Client: The target is a GIY-YIG domain-containing protein from a Poribacteria bacterium, possibly just one domain of it: MSKIEDFAFYGVTGHQYIFQVYPIGTEFKDIGGVYIFSRREINSQGSGTHNLLYIGQSISFPRRLTRLHDKWNSVFRNGGNCVCVYSDLNDGNRNKIEEDLIRKYQPPLNKRFE
The starting design is a 78-residue minibinder: QDGKSLSEIYYDFLTNYARDFAPYLSEETKAALREAIQELKDNANGDDAEAKAIVLKYGDRLAKYPTLRAFRDFVLAQ

Predicted structure:
């Protein structure tokens, strides 16, 4: 299953994070990092744009990014079609990056208990 | 997304997926995708049950590919 693109997201700190964008349901190797569920659309210039629906982190993408994810159905109902990933195996880094991005983008599905 | 019918959500998902990935699909899956998209378009005024039935009619033909299988499973759970 093929990567769609690389895409830059910027945290509230201004730090740039280059994410790899995949269609939702992609089967990942056993790696971890920060992930974003997004609704990706193509604008009139042919470029991808992303509405960020949920931001999380995991030590294992394949164990976390399945239909058992508590936001899985809500992502689809909100038109989500992509999972964007940033690989990082350091717990402190993942938490810091996740927080930086959540504060910047305030995704609608992060506003409950996550 | 608020205010979108299930028919619109399903149509948008499948058309966005087809735009990026149709050339990489088997001919059988491409045909199922085109047929599902067209039927959803033809039944845009249908209720949620009709939209679900349309997608699931093609579900097994779509499910060969992980993203389309994830979508079919989502539709089944509705």
Where do they meet?

Consultant: The binder's first and fourth helices face a site that includes target Pro23, Ile24 and the helical stretch from Trp72 to Arg77, bordered by charged Glu27, Arg40 and Arg67. Every structure and binding outcome here is a prediction, with no measurement behind it.

Client: Take aspartate in place of Glu28, glycine in place of Asn45 and serine in place of Thr67. Only Thr67 has steady contacts, resting on target Pro23 and Ile24 and hydrogen-bonding to the Ile24 backbone. Is the binder better or worse?

Consultant: Better, by prediction, so all three carry forward. Ser67 keeps the hydrogen bond and Pro23 contact, and binder Gln78 now hydrogen-bonds to target Asn73 and Arg77. Serine may fit more easily, but no replacement can be credited individually.

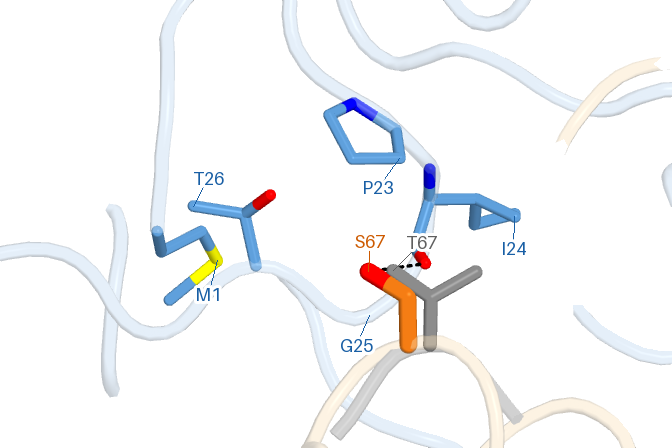
Serine in place of Thr67 near target Pro23 and Ile24, with the old side chain gray, the new one orange and target residues blue. In every panel, a dashed line is a polar contact in that particular model; the discussion ignores those that don't recur across predictions.

Client: Does alanine in place of that hydrogen-bonding Ser67 strengthen the hold?

Consultant: No, predicted binding weakens. Ala67 touches target Ile24 and bonds to it backbone to backbone, while binder Phe13 loses Ile24 and binder Arg19 loses target Ile42. The serine hydroxyl probably helps seat the binder.

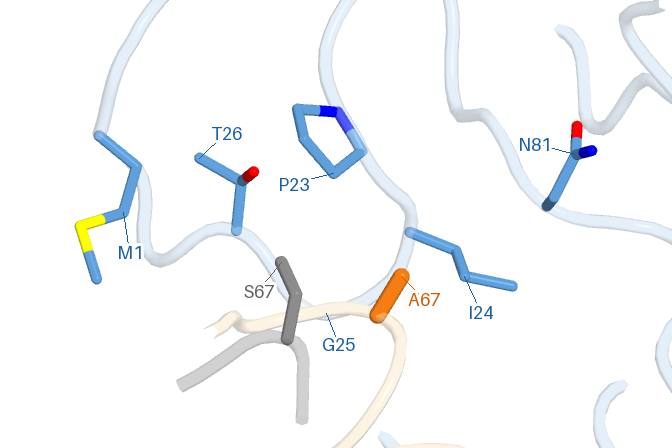
Alanine in place of Ser67, near target Pro23 and Ile24.

Client: Phe21 lies against target Ser2, Ile4 and Pro23, Phe71 against target Phe76, and Gln78 bonds to target Asn73 and Arg77. What do leucine in place of Phe21, serine in place of Phe71 and histidine in place of Gln78 do to affinity?

Consultant: They lower predicted affinity sharply, leaving no reliable bound arrangement. Losing the ring against target Phe76 is one plausible cause.

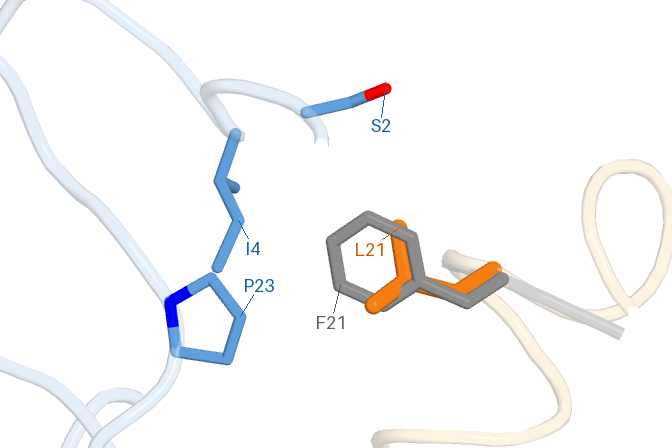
Leucine in place of Phe21, overlaid on the earlier pose near target Ser2, Ile4 and Pro23.

Client: How would you assess lysine in place of Asn16, histidine in place of Phe21 and proline in place of Asp73? Asn16 grazes target Arg40 and Asn81, Phe21 covers the Pro23 patch, and Asp73 forms a salt bridge with target Arg67.

Consultant: A far worse binder is predicted, with uncertain placement. Proline removes the bridging charge and may distort the fourth helix, though the other replacements could contribute.

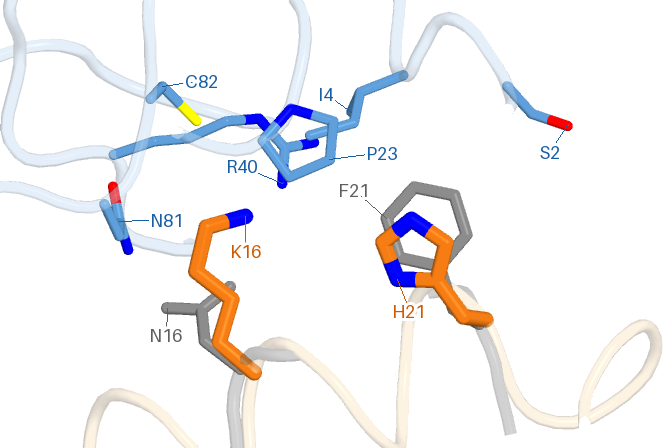
Histidine in place of Phe21 and lysine in place of Asn16, overlaid on the earlier pose near target Pro23 and Arg40.

Client: Asp2 has no steady contact, Asn16 only that light one, and Pro66 rests on target Glu27. Do glutamine in place of Asp2, serine in place of Asn16 and arginine in place of Pro66 tighten binding?

Consultant: No, modelled binding is much weaker, without a trustworthy pose. Arginine might seem suited to target Glu27, but proline's shape may matter more than charge.

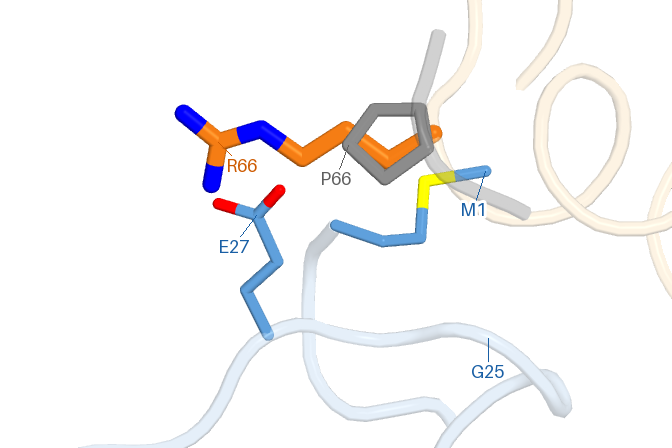
Arginine in place of Pro66, near target Gly25 and Glu27.

Client: What happens to affinity with aspartate in place of Gln1, isoleucine in place of Pro66 and aspartate in place of Phe74? Gln1 brushes target Arg77 and Asn78, Pro66 meets target Glu27, and Phe74 lies across target Asn73, Phe76 and Arg77.

Consultant: Computed affinity falls steeply, and no dependable complex emerges. Trading a broad ring for a small charge probably costs packing, but the proline is gone too.

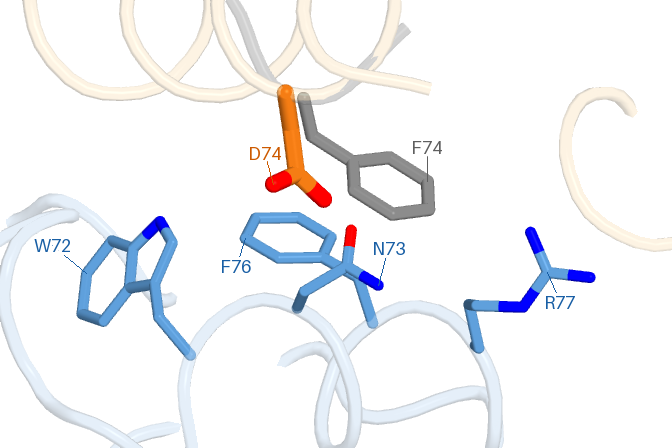
Aspartate in place of Phe74, overlaid on the earlier pose near target Asn73, Phe76 and Arg77.

Client: Leu6 skims target Arg77, while Asp20 and Arg69 form salt bridges with target Arg40 and Glu27 respectively. Is the binder better or worse with alanine in place of Leu6, isoleucine in place of Asp20 and histidine in place of Arg69?

Consultant: Worse, as predicted. Ile20 merely leans on target Arg40, and Ala6 and His69 make no steady contact. Losing those charge pairs is the likely cost.

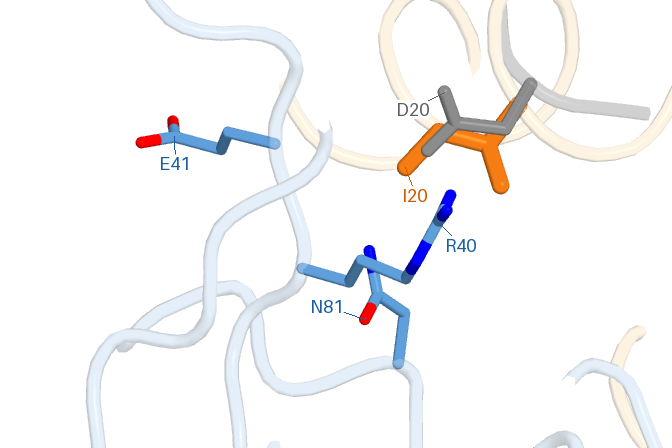
Isoleucine in place of Asp20 near target Arg40, with the old binder overlaid on the new pose.

Client: Does methionine in place of Pro66, the residue against target Glu27, strengthen binding on its own?

Consultant: No, predicted binding drops drastically and the pose becomes unreliable. Proline's modest contact hardly explains that; its rigid ring may shape this part of the fourth helix.

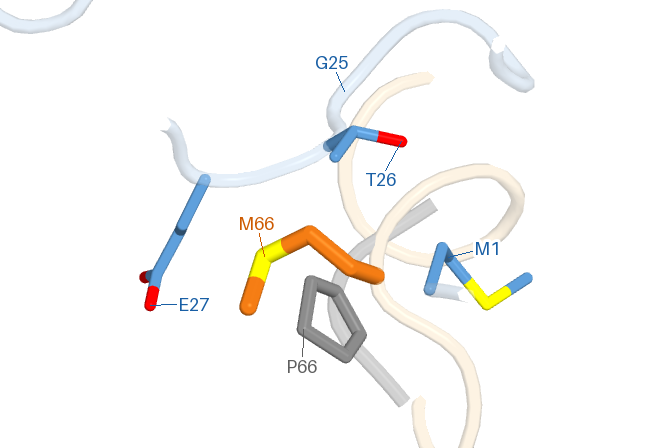
Methionine in place of Pro66, near target Gly25, Thr26 and Glu27.

Client: Ala70 lightly touches target Gly25, Trp72 and Phe76, between Pro66 on target Glu27 and Phe74 on the target helix. How does affinity respond to leucine in place of Pro66, lysine in place of Ala70 and serine in place of Phe74?

Consultant: It is predicted to plunge, with no convincing placement. Lysine may crowd the interface and serine gives up packing, but losing proline could suffice.

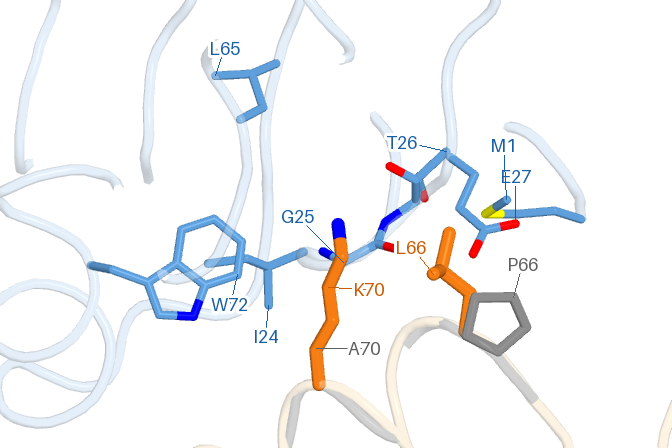
Lysine in place of Ala70 and leucine in place of Pro66, overlaid on the earlier pose near target Gly25, Glu27 and Trp72.

Client: Could you assess arginine in place of Phe71, which sits against target Phe76?

Consultant: It gives a far worse predicted binder, with no settled pose. That nonpolar contact probably accommodates a charge poorly.

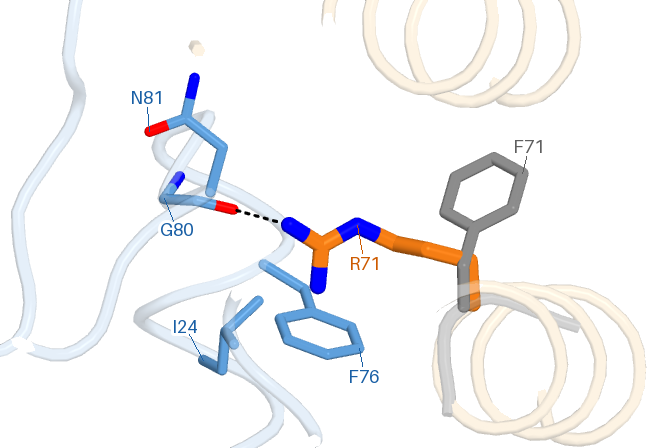
Arginine in place of Phe71, near target Ile24 and Phe76.

Client: Does methionine in place of Phe21, which touches target Ser2, Ile4 and Pro23, strengthen the hold?

Consultant: Yes, predicted binding strengthens, and Met21 joins the best design so far. It keeps only Pro23, but binder Tyr17 now reaches target Pro23, binder Asp20 target Ile4, and binder Tyr24 target Ser2. A slimmer, flexible side chain may let its neighbours settle closer. Leucine and histidine here came with other replacements, so their own effects remain unknown.

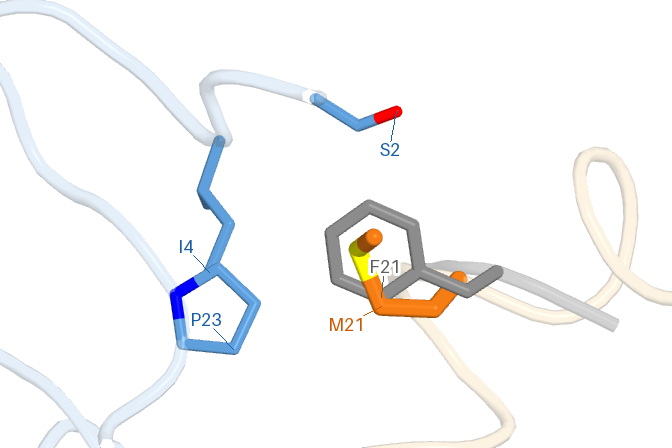
Methionine in place of Phe21, near target Ser2, Ile4 and Pro23.

Client: Asp20 now touches target Ile4 besides pairing with target Arg40. What does serine in place of Asp20 do to affinity?

Consultant: It lowers computed affinity. Ser20 touches target Ile42 and binder Asn16 bonds to the target Arg40 backbone, but the salt bridge disappears, along with some packing by binder Phe13, Tyr17 and Arg19. As with isoleucine, the missing negative charge probably matters.

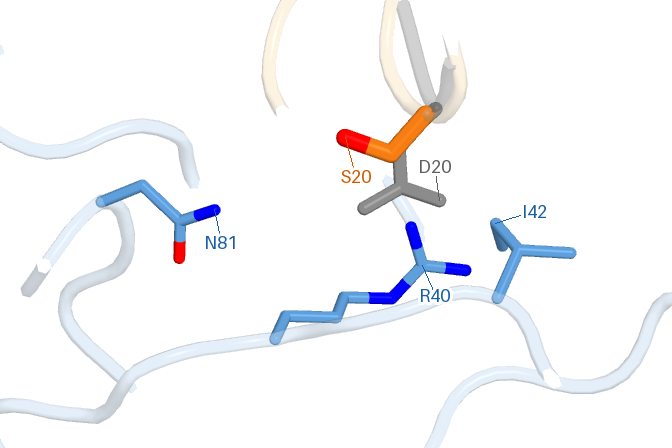
Serine in place of Asp20 near target Arg40 and Ile42, with the old binder overlaid on the new pose.

Client: Gln1 grazes target Arg77, Ile9 rests on it, and Phe13 contacts target Ile24, Phe76 and Asn81. Do aspartate in place of Gln1, tryptophan in place of Ile9 and tyrosine in place of Phe13 make a better or worse binder?

Consultant: Neither; the prediction stays comparable, and they are not kept. Asp1 has no steady contact, Trp9 meets target Phe76, and Tyr13 keeps target Phe76 and Asn81. Binder Tyr24 gains a hydrogen bond to the target Lys3 backbone while binder Ser67 loses its bond to target Ile24, so gains and losses may cancel.

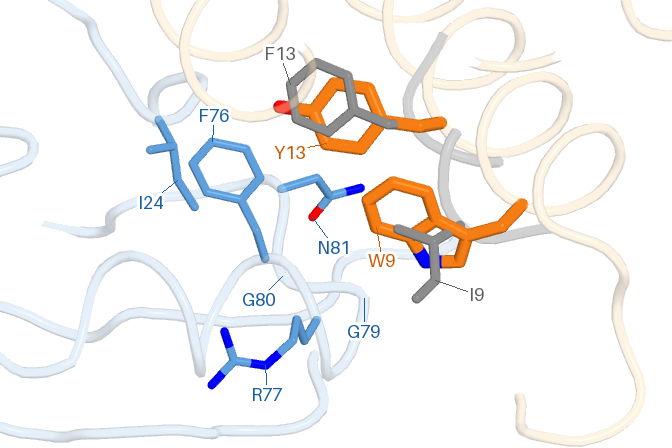
Tyrosine in place of Phe13 and tryptophan in place of Ile9, near target Phe76, Arg77 and Asn81.

Client: Does aspartate in place of Phe13, at that same patch, tighten binding?

Consultant: No, modelled binding is far weaker, without a credible pose. A short, charged side chain probably cannot cover nonpolar target Ile24 and Phe76.

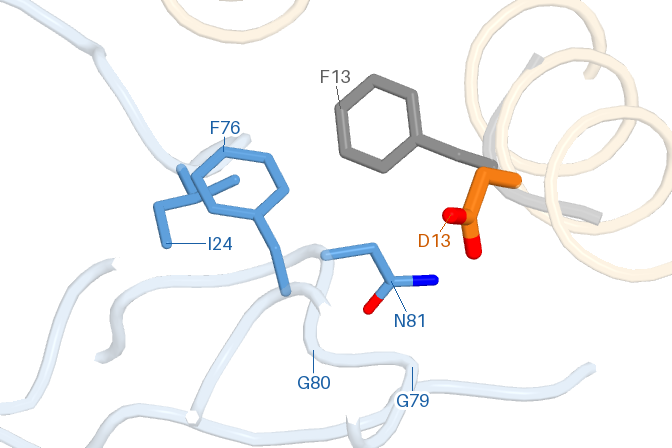
Aspartate in place of Phe13, overlaid on the earlier pose near target Ile24, Phe76 and Asn81.

Client: What does leucine in place of Pro66, against target Glu27, do to affinity by itself?

Consultant: Predicted affinity falls heavily, and placement is uncertain. Together with methionine, this suggests that hydrophobic bulk cannot substitute for proline's geometry.

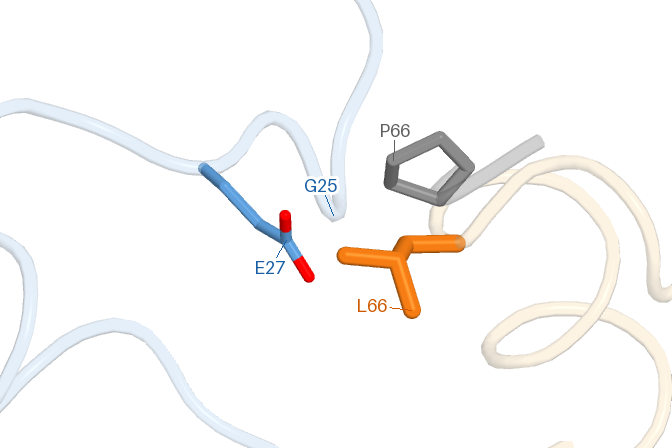
Leucine in place of Pro66, overlaid on the earlier pose near target Gly25 and Glu27.

Client: Ser67 now hydrogen-bonds to the backbone of target Pro23 and Ile24. Is leucine in place of Ser67 better or worse?

Consultant: Far worse, by prediction. Leu67 presses on target Pro23, Ile24 and Asn81 without those bonds, the binder shifts, and its Phe13 loses target Ile24, Phe76 and Asn81. The extra bulk seems to push it out of position.

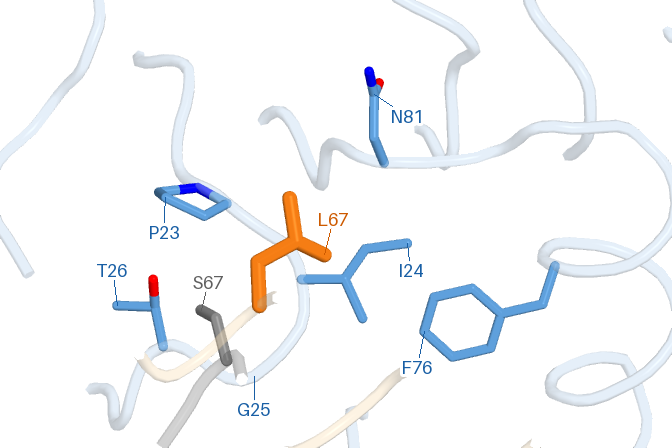
Leucine in place of Ser67, near target Pro23, Ile24 and Asn81.

Client: Phe13 and Phe71 both touch target Phe76, and Ser67 bonds to the target backbone. Do tryptophan in place of Phe13, histidine in place of Ser67 and leucine in place of Phe71 strengthen the hold?

Consultant: No, computed binding is much weaker, with no reliable arrangement. Histidine may crowd position 67 as leucine seems to, but the causes cannot be separated.

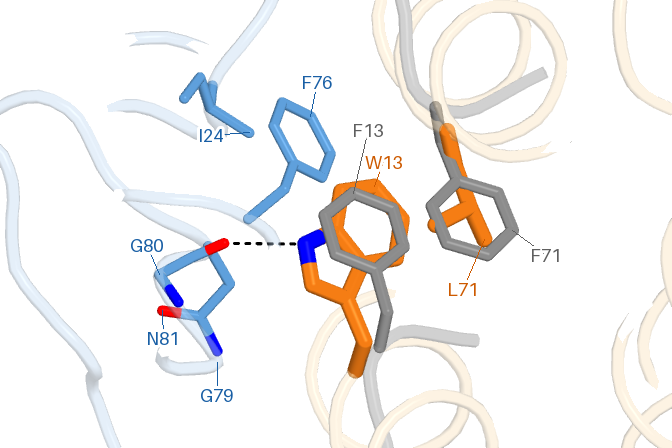
Tryptophan in place of Phe13 and leucine in place of Phe71, near target Ile24 and Phe76.

Client: Leu6 brushes target Arg77, Phe13 covers the Phe76 patch, and Tyr24 touches target Ser2. What do phenylalanine in place of Leu6, glutamate in place of Phe13 and histidine in place of Tyr24 do to affinity?

Consultant: They lower predicted affinity greatly, leaving the pose undetermined. Glutamate may repeat aspartate's mismatch at position 13, though it is not isolated here.

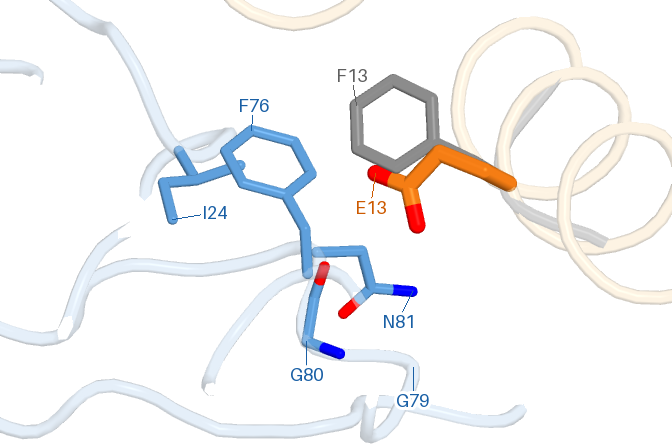
Glutamate in place of Phe13, overlaid on the earlier pose near target Ile24, Phe76 and Asn81.

Client: Which design is best overall?

Consultant: The mutant carrying Met21, Asp28, Gly45 and Ser67, predicted to bind far better than the start, with a confidently modelled interface: QDGKSLSEIYYDFLTNYARDMAPYLSEDTKAALREAIQELKDNAGGDDAEAKAIVLKYGDRLAKYPSLRAFRDFVLAQ

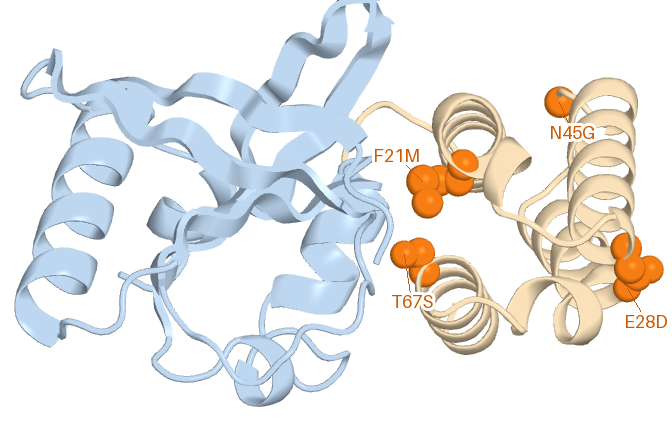
The final complex, with the target pale blue, the binder pale orange and side chains differing from the start as orange spheres.

Client: So what does this target want from a binder?

Consultant: The predictions favor aromatic cover around target Phe76, supplied by binder Phe13, Phe71 and Phe74, although Phe74 is never changed alone. Against target Pro23 they prefer methionine to phenylalanine at binder position 21, with Tyr17 alongside. On the fourth helix they favor proline at 66 and a small hydroxyl side chain at 67 to bond with the target backbone.

At the edges they favor complementary charges: binder Asp20 with target Arg40 has the clearest support, while binder Arg69 with target Glu27 and binder Asp73 with target Arg67 are changed only in combinations. They argue against charge at binder positions 13 and 71, bulk at 67, removing the negative charge at 20, and replacing Pro66.